The target was a PilZ domain-containing protein from Gammaproteobacteria, or possibly a single domain of it. Its site combined a hydrophobic patch, built largely from strands, with loops offering exposed backbone and a few charges.

Here was the target: MLNQTESRQFNRLDLPCVISYKFPDSEPSYDGECINISGAGILFMGKHMLKNGMALELTIATKNELTKPLRAYVEVIRSKEVGPEQYEVATEIKGIREY

And here was the starting design, a 94-residue minibinder: QKKKKLSKLAKKILKKILKKNFGIDDDDELNAFLNEEDDEDFDVDEDDEDEGYDALYIAFHIAVQQADPNMSPDQIRRLFRRFKRLRRRIRRQQ

Predicted complex (target, then binder):
Amino acid sequence: MLNQTESRQFNRLDLPCVISYKFPDSEPSYDGECINISGAGILFMGKHMLKNGMALELTIATKNELTKPLRAYVEVIRSKEVGPEQYEVATEIKGIREY
Amino acid sequence: QKKKKLSKLAKKILKKILKKNFGIDDDDELNAFLNEEDDEDFDVDEDDEDEGYDALYIAFHIAVQQADPNMSPDQIRRLFRRFKRLRRRIRRQQ
């Protein structure tokens, strides 16, 4: 039996979407850049080096300000410095809240 | 039992997104999906599979919002249930 995970069934998402991320117990949110949403989770570009296992709250929305954002609670799997203040952060989705 | 239909424009936009980003290239299945009426009693079976669909749901939710900004979360969730059935049907044909 193969393909028991539905996540293999869609390609890299190239929809224009807006991501911001927020540290637990912190008021500020920071702008990020969506790289990929796939069955493995959410891959985004951020400005912080994040440790494996760190919890984050992501806000994911369209560019249309009238739409309500989705909230995703994620755990950092890895982060990789790709330039000054540019970190690719791979995350596993732990939960979703609409709005 | 209120039915919500996607507008003609929203259907066109969503069809393009589903083809490009979700890899669905069967026009007949896409047209049937987009023109199906919603089921009215939707608190049917939340399948145990919802936990395995988080990434797919996020991507689909964003896609629907881009096509029709006025869709509510409940409406998107109902459409996602139909979308999961579409994907399962297409996989079985292959």

Everything I say about structures and binding comes from computed predictions, with nothing measured.

The binder's third helix lay across target I60, L70, I93 and I96. Its first helix met the target loop from F10 to L15, and its fourth reached target Q9 and E98. Each candidate was made from the running best, initially this starting design.

The first candidate was D54->Y/I58->M/P73->A. What it did, basically, was leave predicted binding about as it was. Tyrosine spread onto target K94 and G95, methionine reached target I37 and I42, and alanine still touched target E98. But binder I62 lost target I60 and A61, perhaps cancelling those gains. The starting design stayed.

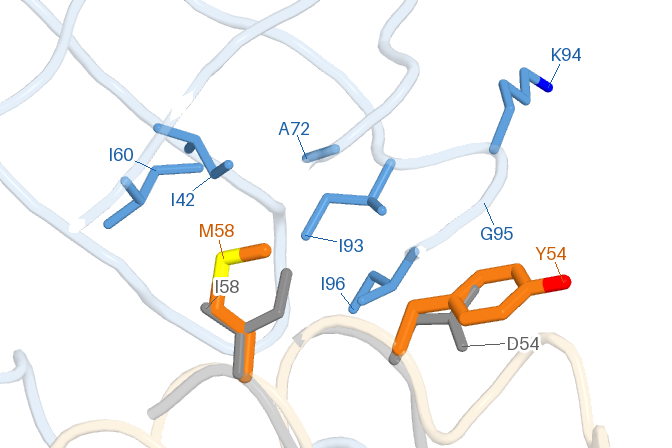
I58->M and D54->Y beside target I42, I60, I93 and I96, with old side chains gray, new ones orange and target residues blue. In every panel, a dashed line is a polar contact in that particular model; the text goes by what most predictions agree on, which may be fewer bonds.

With N21->T/D54->H/A55->S/I62->L, predicted binding improved. Binder position 21 traded a hydrogen bond to target D14 for a backbone pairing with N11. Histidine and serine bonded to the backbones of target I93 and S38, respectively, while leucine added target L13 to I60 and A61. Backbone bonds and fuller packing plausibly both helped, though no change was isolated. This became the running best.

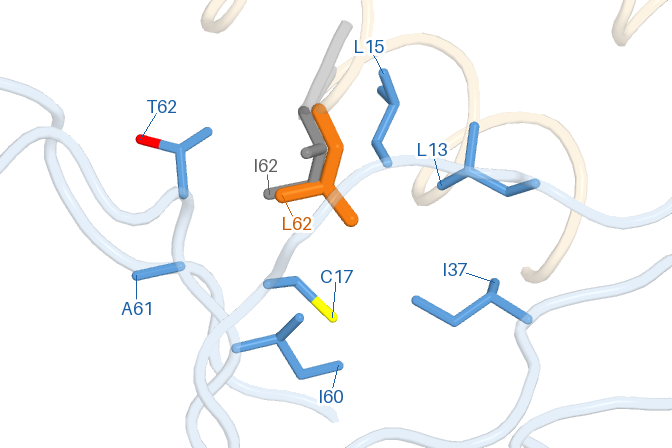
I62->L among target L13, I60 and A61.

Here was the call for A59->V/H61->F: predicted binding was essentially flat. On the third helix, valine added target I37 and phenylalanine added target E98. Meanwhile binder I58 lost target I37 and binder S55 lost its packing against target G39, so the extra bulk seemed merely to redistribute contact. Neither change was kept.

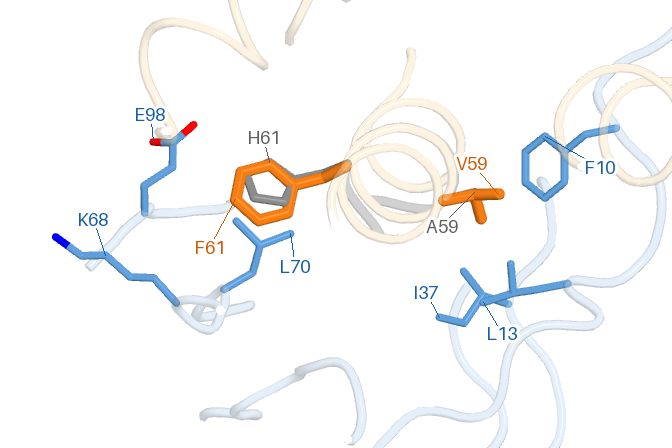
A59->V and H61->F near target F10, I37, L70 and E98.

Edited by Y57->R/Q66->F/P69->N/R77->H, the binder was expected to bind less strongly. The new arginine formed a salt bridge with target E98, but binder position 77 gave one up. Asparagine only grazed target N64, where proline had rested. Phenylalanine's added contact with target P16 apparently could not compensate.

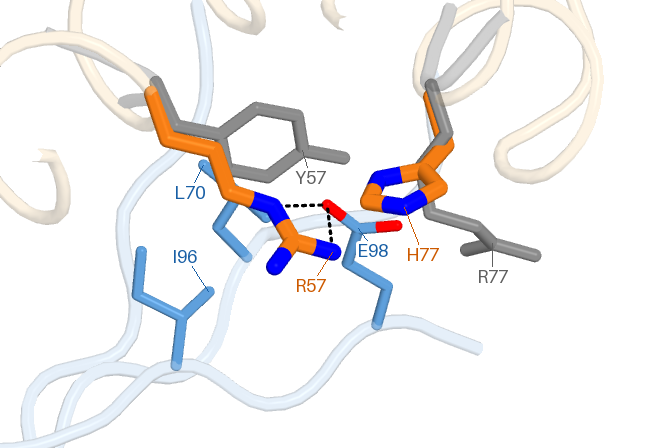
Y57->R and R77->H near target I96 and E98.

What S55->N/R91->K did was leave modelled binding much the same. Asparagine bonded to the backbone of target G39 as well as S38, but neighbouring binder H54 lost its bond to target I93, possibly an even trade. Lysine made no lasting contact, and the running best stood.

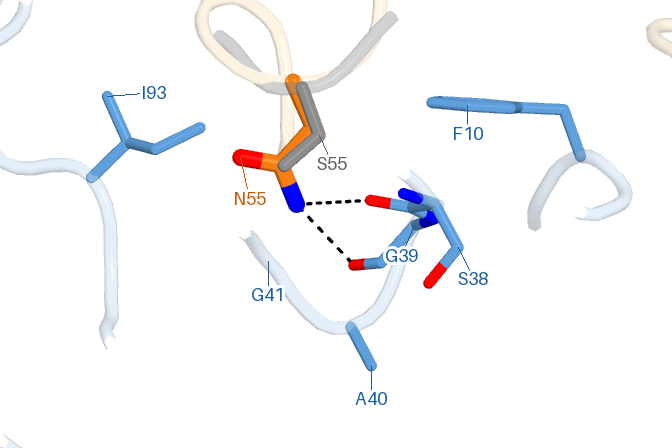
S55->N beside target F10, S38 and G39.

Predicted binding with T21->Q/Y57->V/A59->I held. Glutamine bonded to the backbone of target R12 and D14 in place of N11. Valine kept target I96 but lost E98, and isoleucine exchanged target F10 for L13 and I37. These positions seemed to tolerate alternatives, but nothing was carried forward.

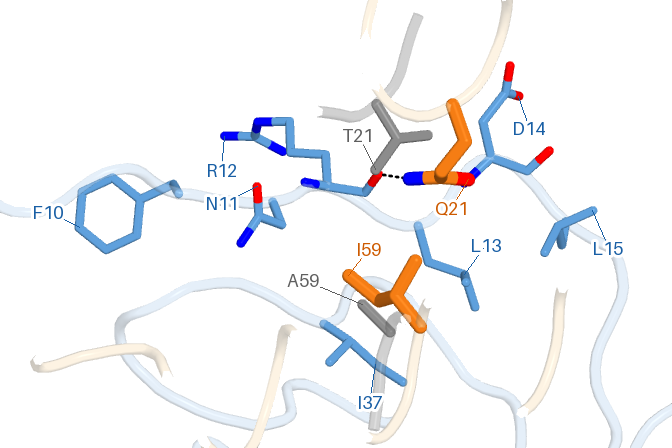
T21->Q and A59->I near target R12, L13, D14 and I37.

For I17->A/G52->F/S55->Y/Q66->M, the call was that predicted binding was down. Both new rings lay against target F10 and G39, with tyrosine extending to I42 and I93. However, binder positions 17 and 66 both let go of target L15, and binder H54 and R87 lost bonds to the target's backbone. The new packing may have been worth less than what disappeared.

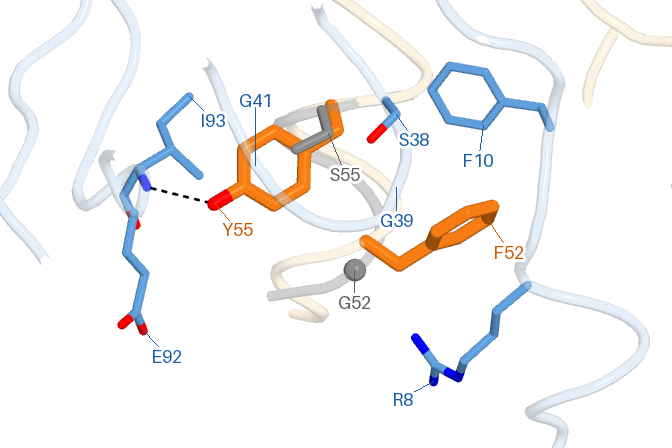
S55->Y and G52->F near target R8, F10, G39 and I93.

Given A59->P/P69->E/Q94->L, the binder was predicted to hold the target less strongly. Position 59 lost target F10, glutamate touched target L66 instead of N64, and the terminal leucine stayed clear. The binder shifted, losing its bonds to target N11. Proline lacks a backbone hydrogen-bond donor and may have distorted the third helix, though the loop change could also have mattered.

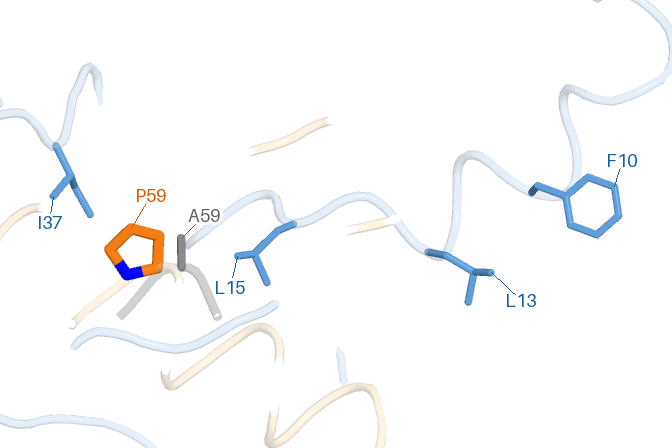
A59->P near target F10, L15 and I37.

What L62->H/P69->A did was sharply reduce predicted binding. Leucine had nestled against target L13, I60 and A61, and proline against target N64. The candidate could not be placed reliably, leaving no new contacts to interpret. A polar ring might have suited that greasy patch poorly, and losing proline might have loosened the binder's loop.

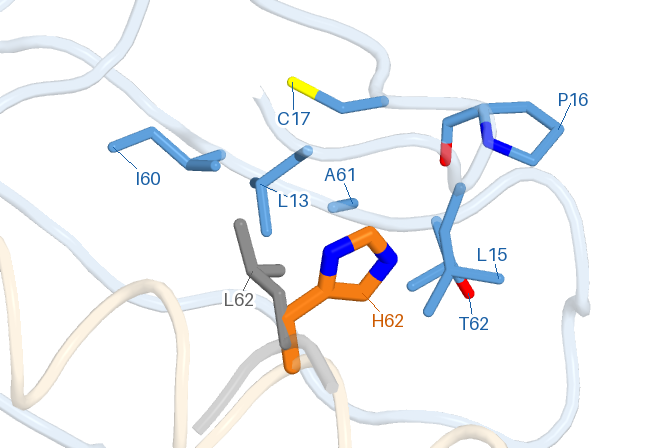
L62->H among target L13, I60 and A61.

Computed binding with H54->F/L56->Q/L62->S worsened greatly, and no dependable arrangement emerged. Phenylalanine could not supply histidine's hydrogen bond to target I93, and the leucines that had covered target F10, L13 and I60 became polar. Lost hydrophobic cover was a reasonable explanation, though I could not apportion the blame.

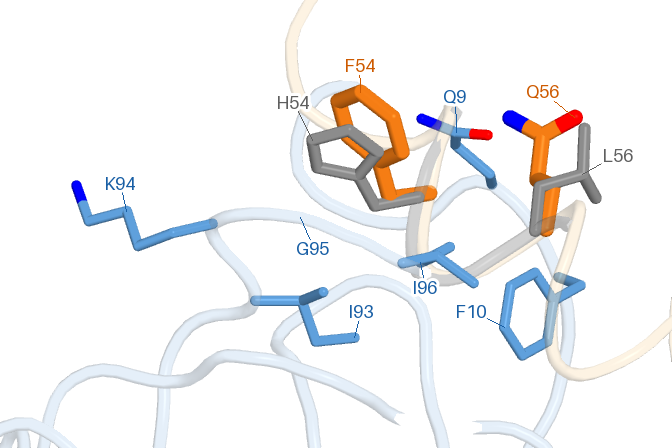
H54->F and L56->Q, laid onto the earlier design's pose, near target F10, I93 and I96.

The call for T21->F/L62->Y/P69->M/R91->K was that predicted binding was far down. Phenylalanine preserved threonine's contacts, and lysine only brushed the target. Tyrosine left target L13 and A61 for T62, T67 and L70, while methionine went to target L66. The whole binder moved, breaking its K20 salt bridge to target D14. Perhaps tyrosine was too large for leucine's place.

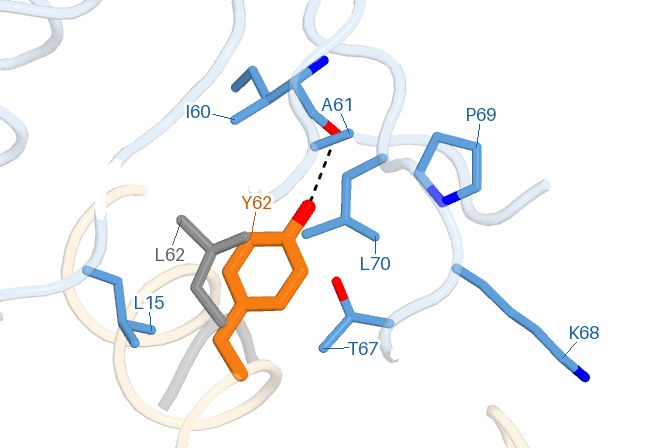
L62->Y near target I60, T67 and L70.

Changed by Q66->H/D74->K, the binder was expected to bind more strongly. Histidine lay against target L15, as glutamine had, and position 74 on the fourth helix had no stable partner before or after. The contacts did not explain the gain. Both changes entered the running best.

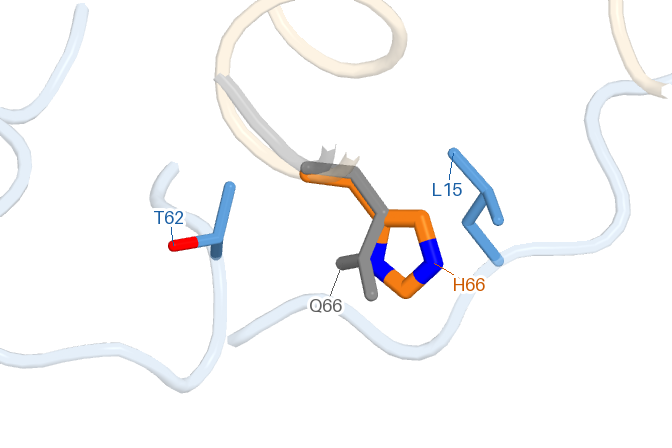
Q66->H beside target L15 and T62.

What L62->E/A63->H/R91->Q did, basically, was cut predicted binding severely, leaving the binder's placement uncertain. Glutamate put a charge where leucine had met target L13, I60 and A61, and burying it there would probably be costly. Added bulk near target L15, or losing arginine's bond to target E6, could have contributed.

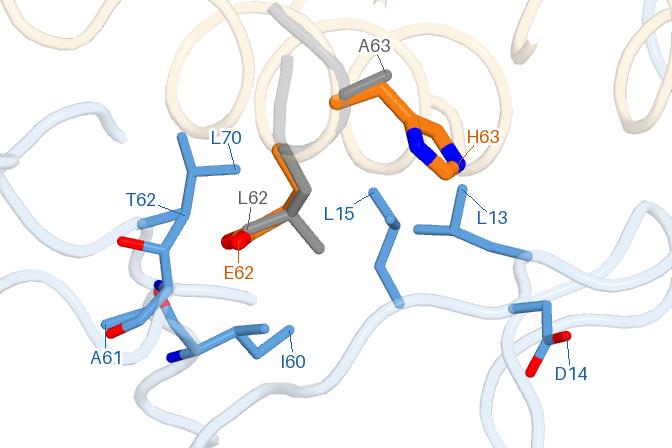
L62->E and A63->H, laid onto the earlier design's pose, near target L13, L15 and I60.

Modelled binding with E51->L/Q65->N/R87->S worsened. Binder position 51 had little contact to lose. Asparagine, a carbon shorter than glutamine, still touched target T67 but missed the backbone of K68. Serine dropped arginine's bonds to the backbone of target E6, S7 and Q9. At both places, reach seemed to matter.

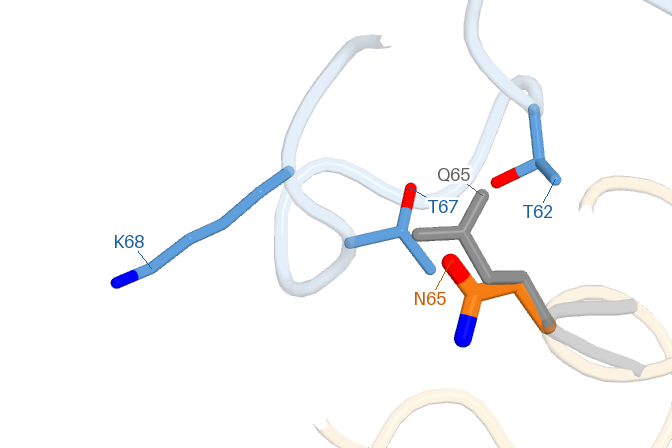
Q65->N beside target T67 and K68.

Here was the prediction for S55->W/H66->I/R77->F: binding was down a long way. Tryptophan gave up target F10 and the bond to S38, and phenylalanine abandoned the salt bridge to target E98. Isoleucine gained target P16 and T62, but the binder's first helix lost its polar links to target N11 and D14. The large indole may have crowded that loop.

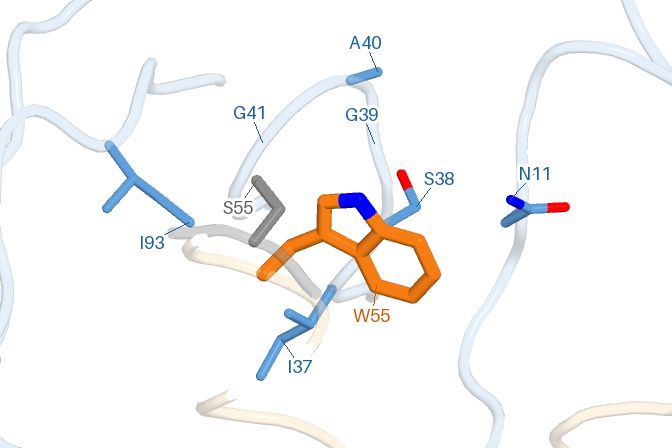
S55->W near target N11, S38 and G39.

With S55->D/R91->K, the binder was expected to bind about as strongly. Aspartate stayed against target F10 and G39 without serine's bond to S38, and lysine only skimmed target E6. Neither lost hydrogen bond looked essential. The running best was unchanged.

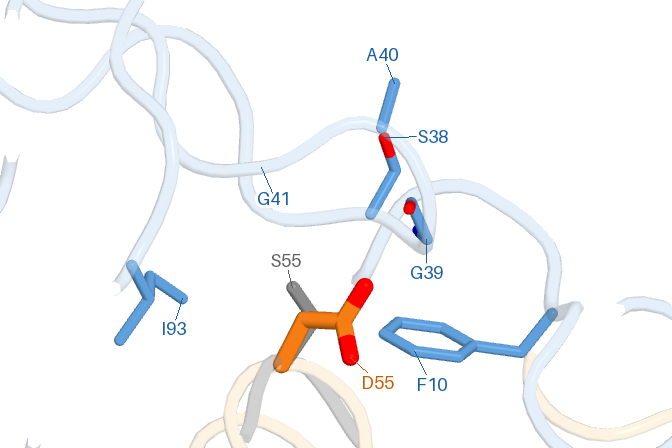
S55->D beside target F10, S38 and G39.

What E51->Y/Y53->F/Q65->R/R91->K did was reduce predicted binding. Arginine kept the bond to target K68 and added a salt bridge with target E65. Yet the new tyrosine found no partner, and binder positions 53, 69 and 91 lost target S7, N64 and E6, respectively. Those losses may have outweighed the new charge pair.

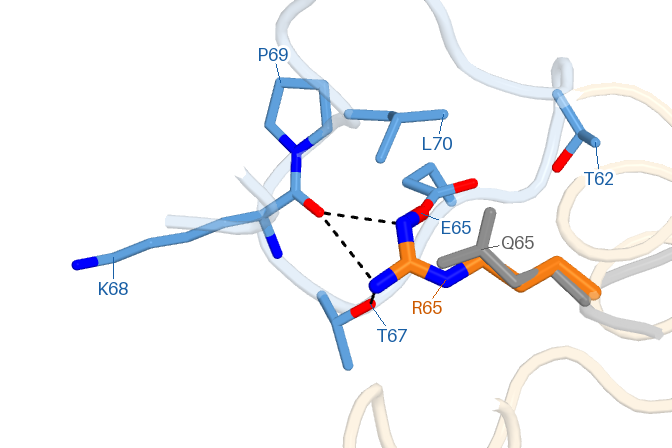
Q65->R near target E65, T67 and K68.

Predicted binding with I58->L/A63->S/P73->L improved. Binder L58 kept all of isoleucine's hydrophobic partners and added target I42, suggesting that its different branching fitted well. Serine scarcely met the target, and binder L73 stayed against target E98. Binder H54 gained a bond to target K94, although binder I17 lost target L15 and binder S55 its bond to target S38. The changes shared the credit and joined the running best.

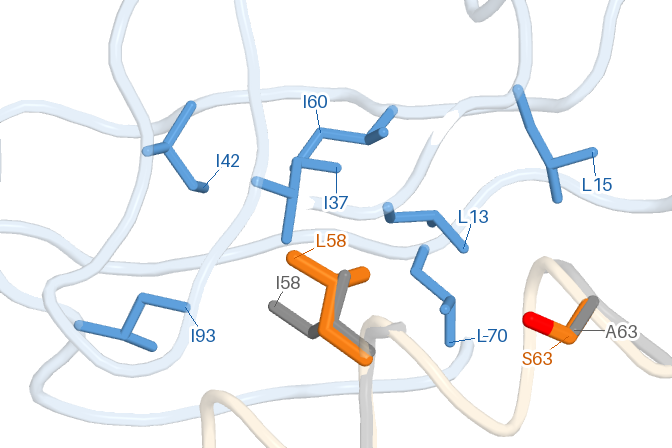
I58->L and A63->S near target L15, I37, I42 and I60.

The call for T21->L/P69->V was that predicted binding was steeply down. Leucine kept threonine's contacts and added target F10. Valine swapped target N64 for L66 and T67, and binder L58 lost target I93. Losing proline's rigidity may have mattered, but these modest differences did not explain so large a fall.

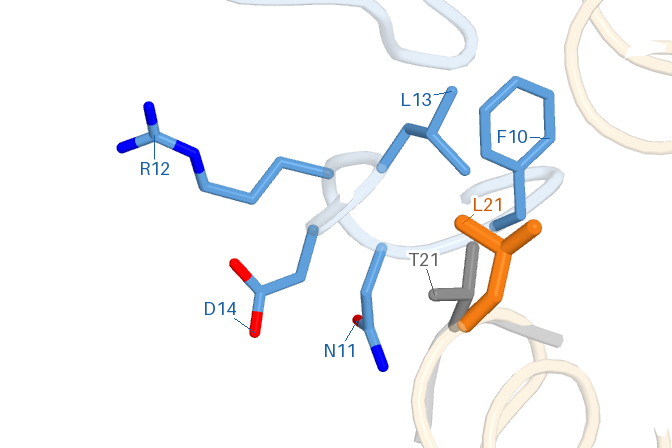
T21->L beside target F10, N11 and L13.

The overall best therefore carried N21->T/D54->H/A55->S/I62->L, then Q66->H/D74->K, then I58->L/A63->S/P73->L. It was predicted to bind far better than the start, with a confidently modelled interface.

Its sequence was: QKKKKLSKLAKKILKKILKKTFGIDDDDELNAFLNEEDDEDFDVDEDDEDEGYHSLYLAFHLSVQHADPNMSLKQIRRLFRRFKRLRRRIRRQQ

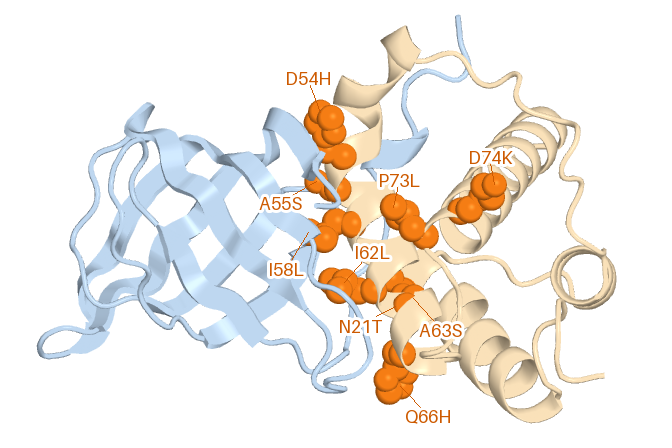
The final complex, with the target pale blue, the binder pale orange and side chains that differ from the start as orange spheres.

So what did this target want? The predictions favored a third helix with leucines at 58 and 62, the first against the target's hydrophobic strands and the second against target L13, I60 and A61, while binder F22 and L56 covered target F10. Around that core they favored hydrogen bonds to the target's backbone, from binder T21, H54, Q65 and R87, and salt bridges from binder K20 and R77 to target D14 and E98. Binder position 55 accommodated small polar side chains, and the binder's loop fared best with P69.

Because changes came in groups, the warnings remained inferences. The predictions argued against polar, charged or aromatic residues at binder position 62, large rings at 55, proline at 59, shorter side chains at 65 and 87, and giving up R77 or P69. They gave little reward for new contacts bought at the expense of that core and its polar rim.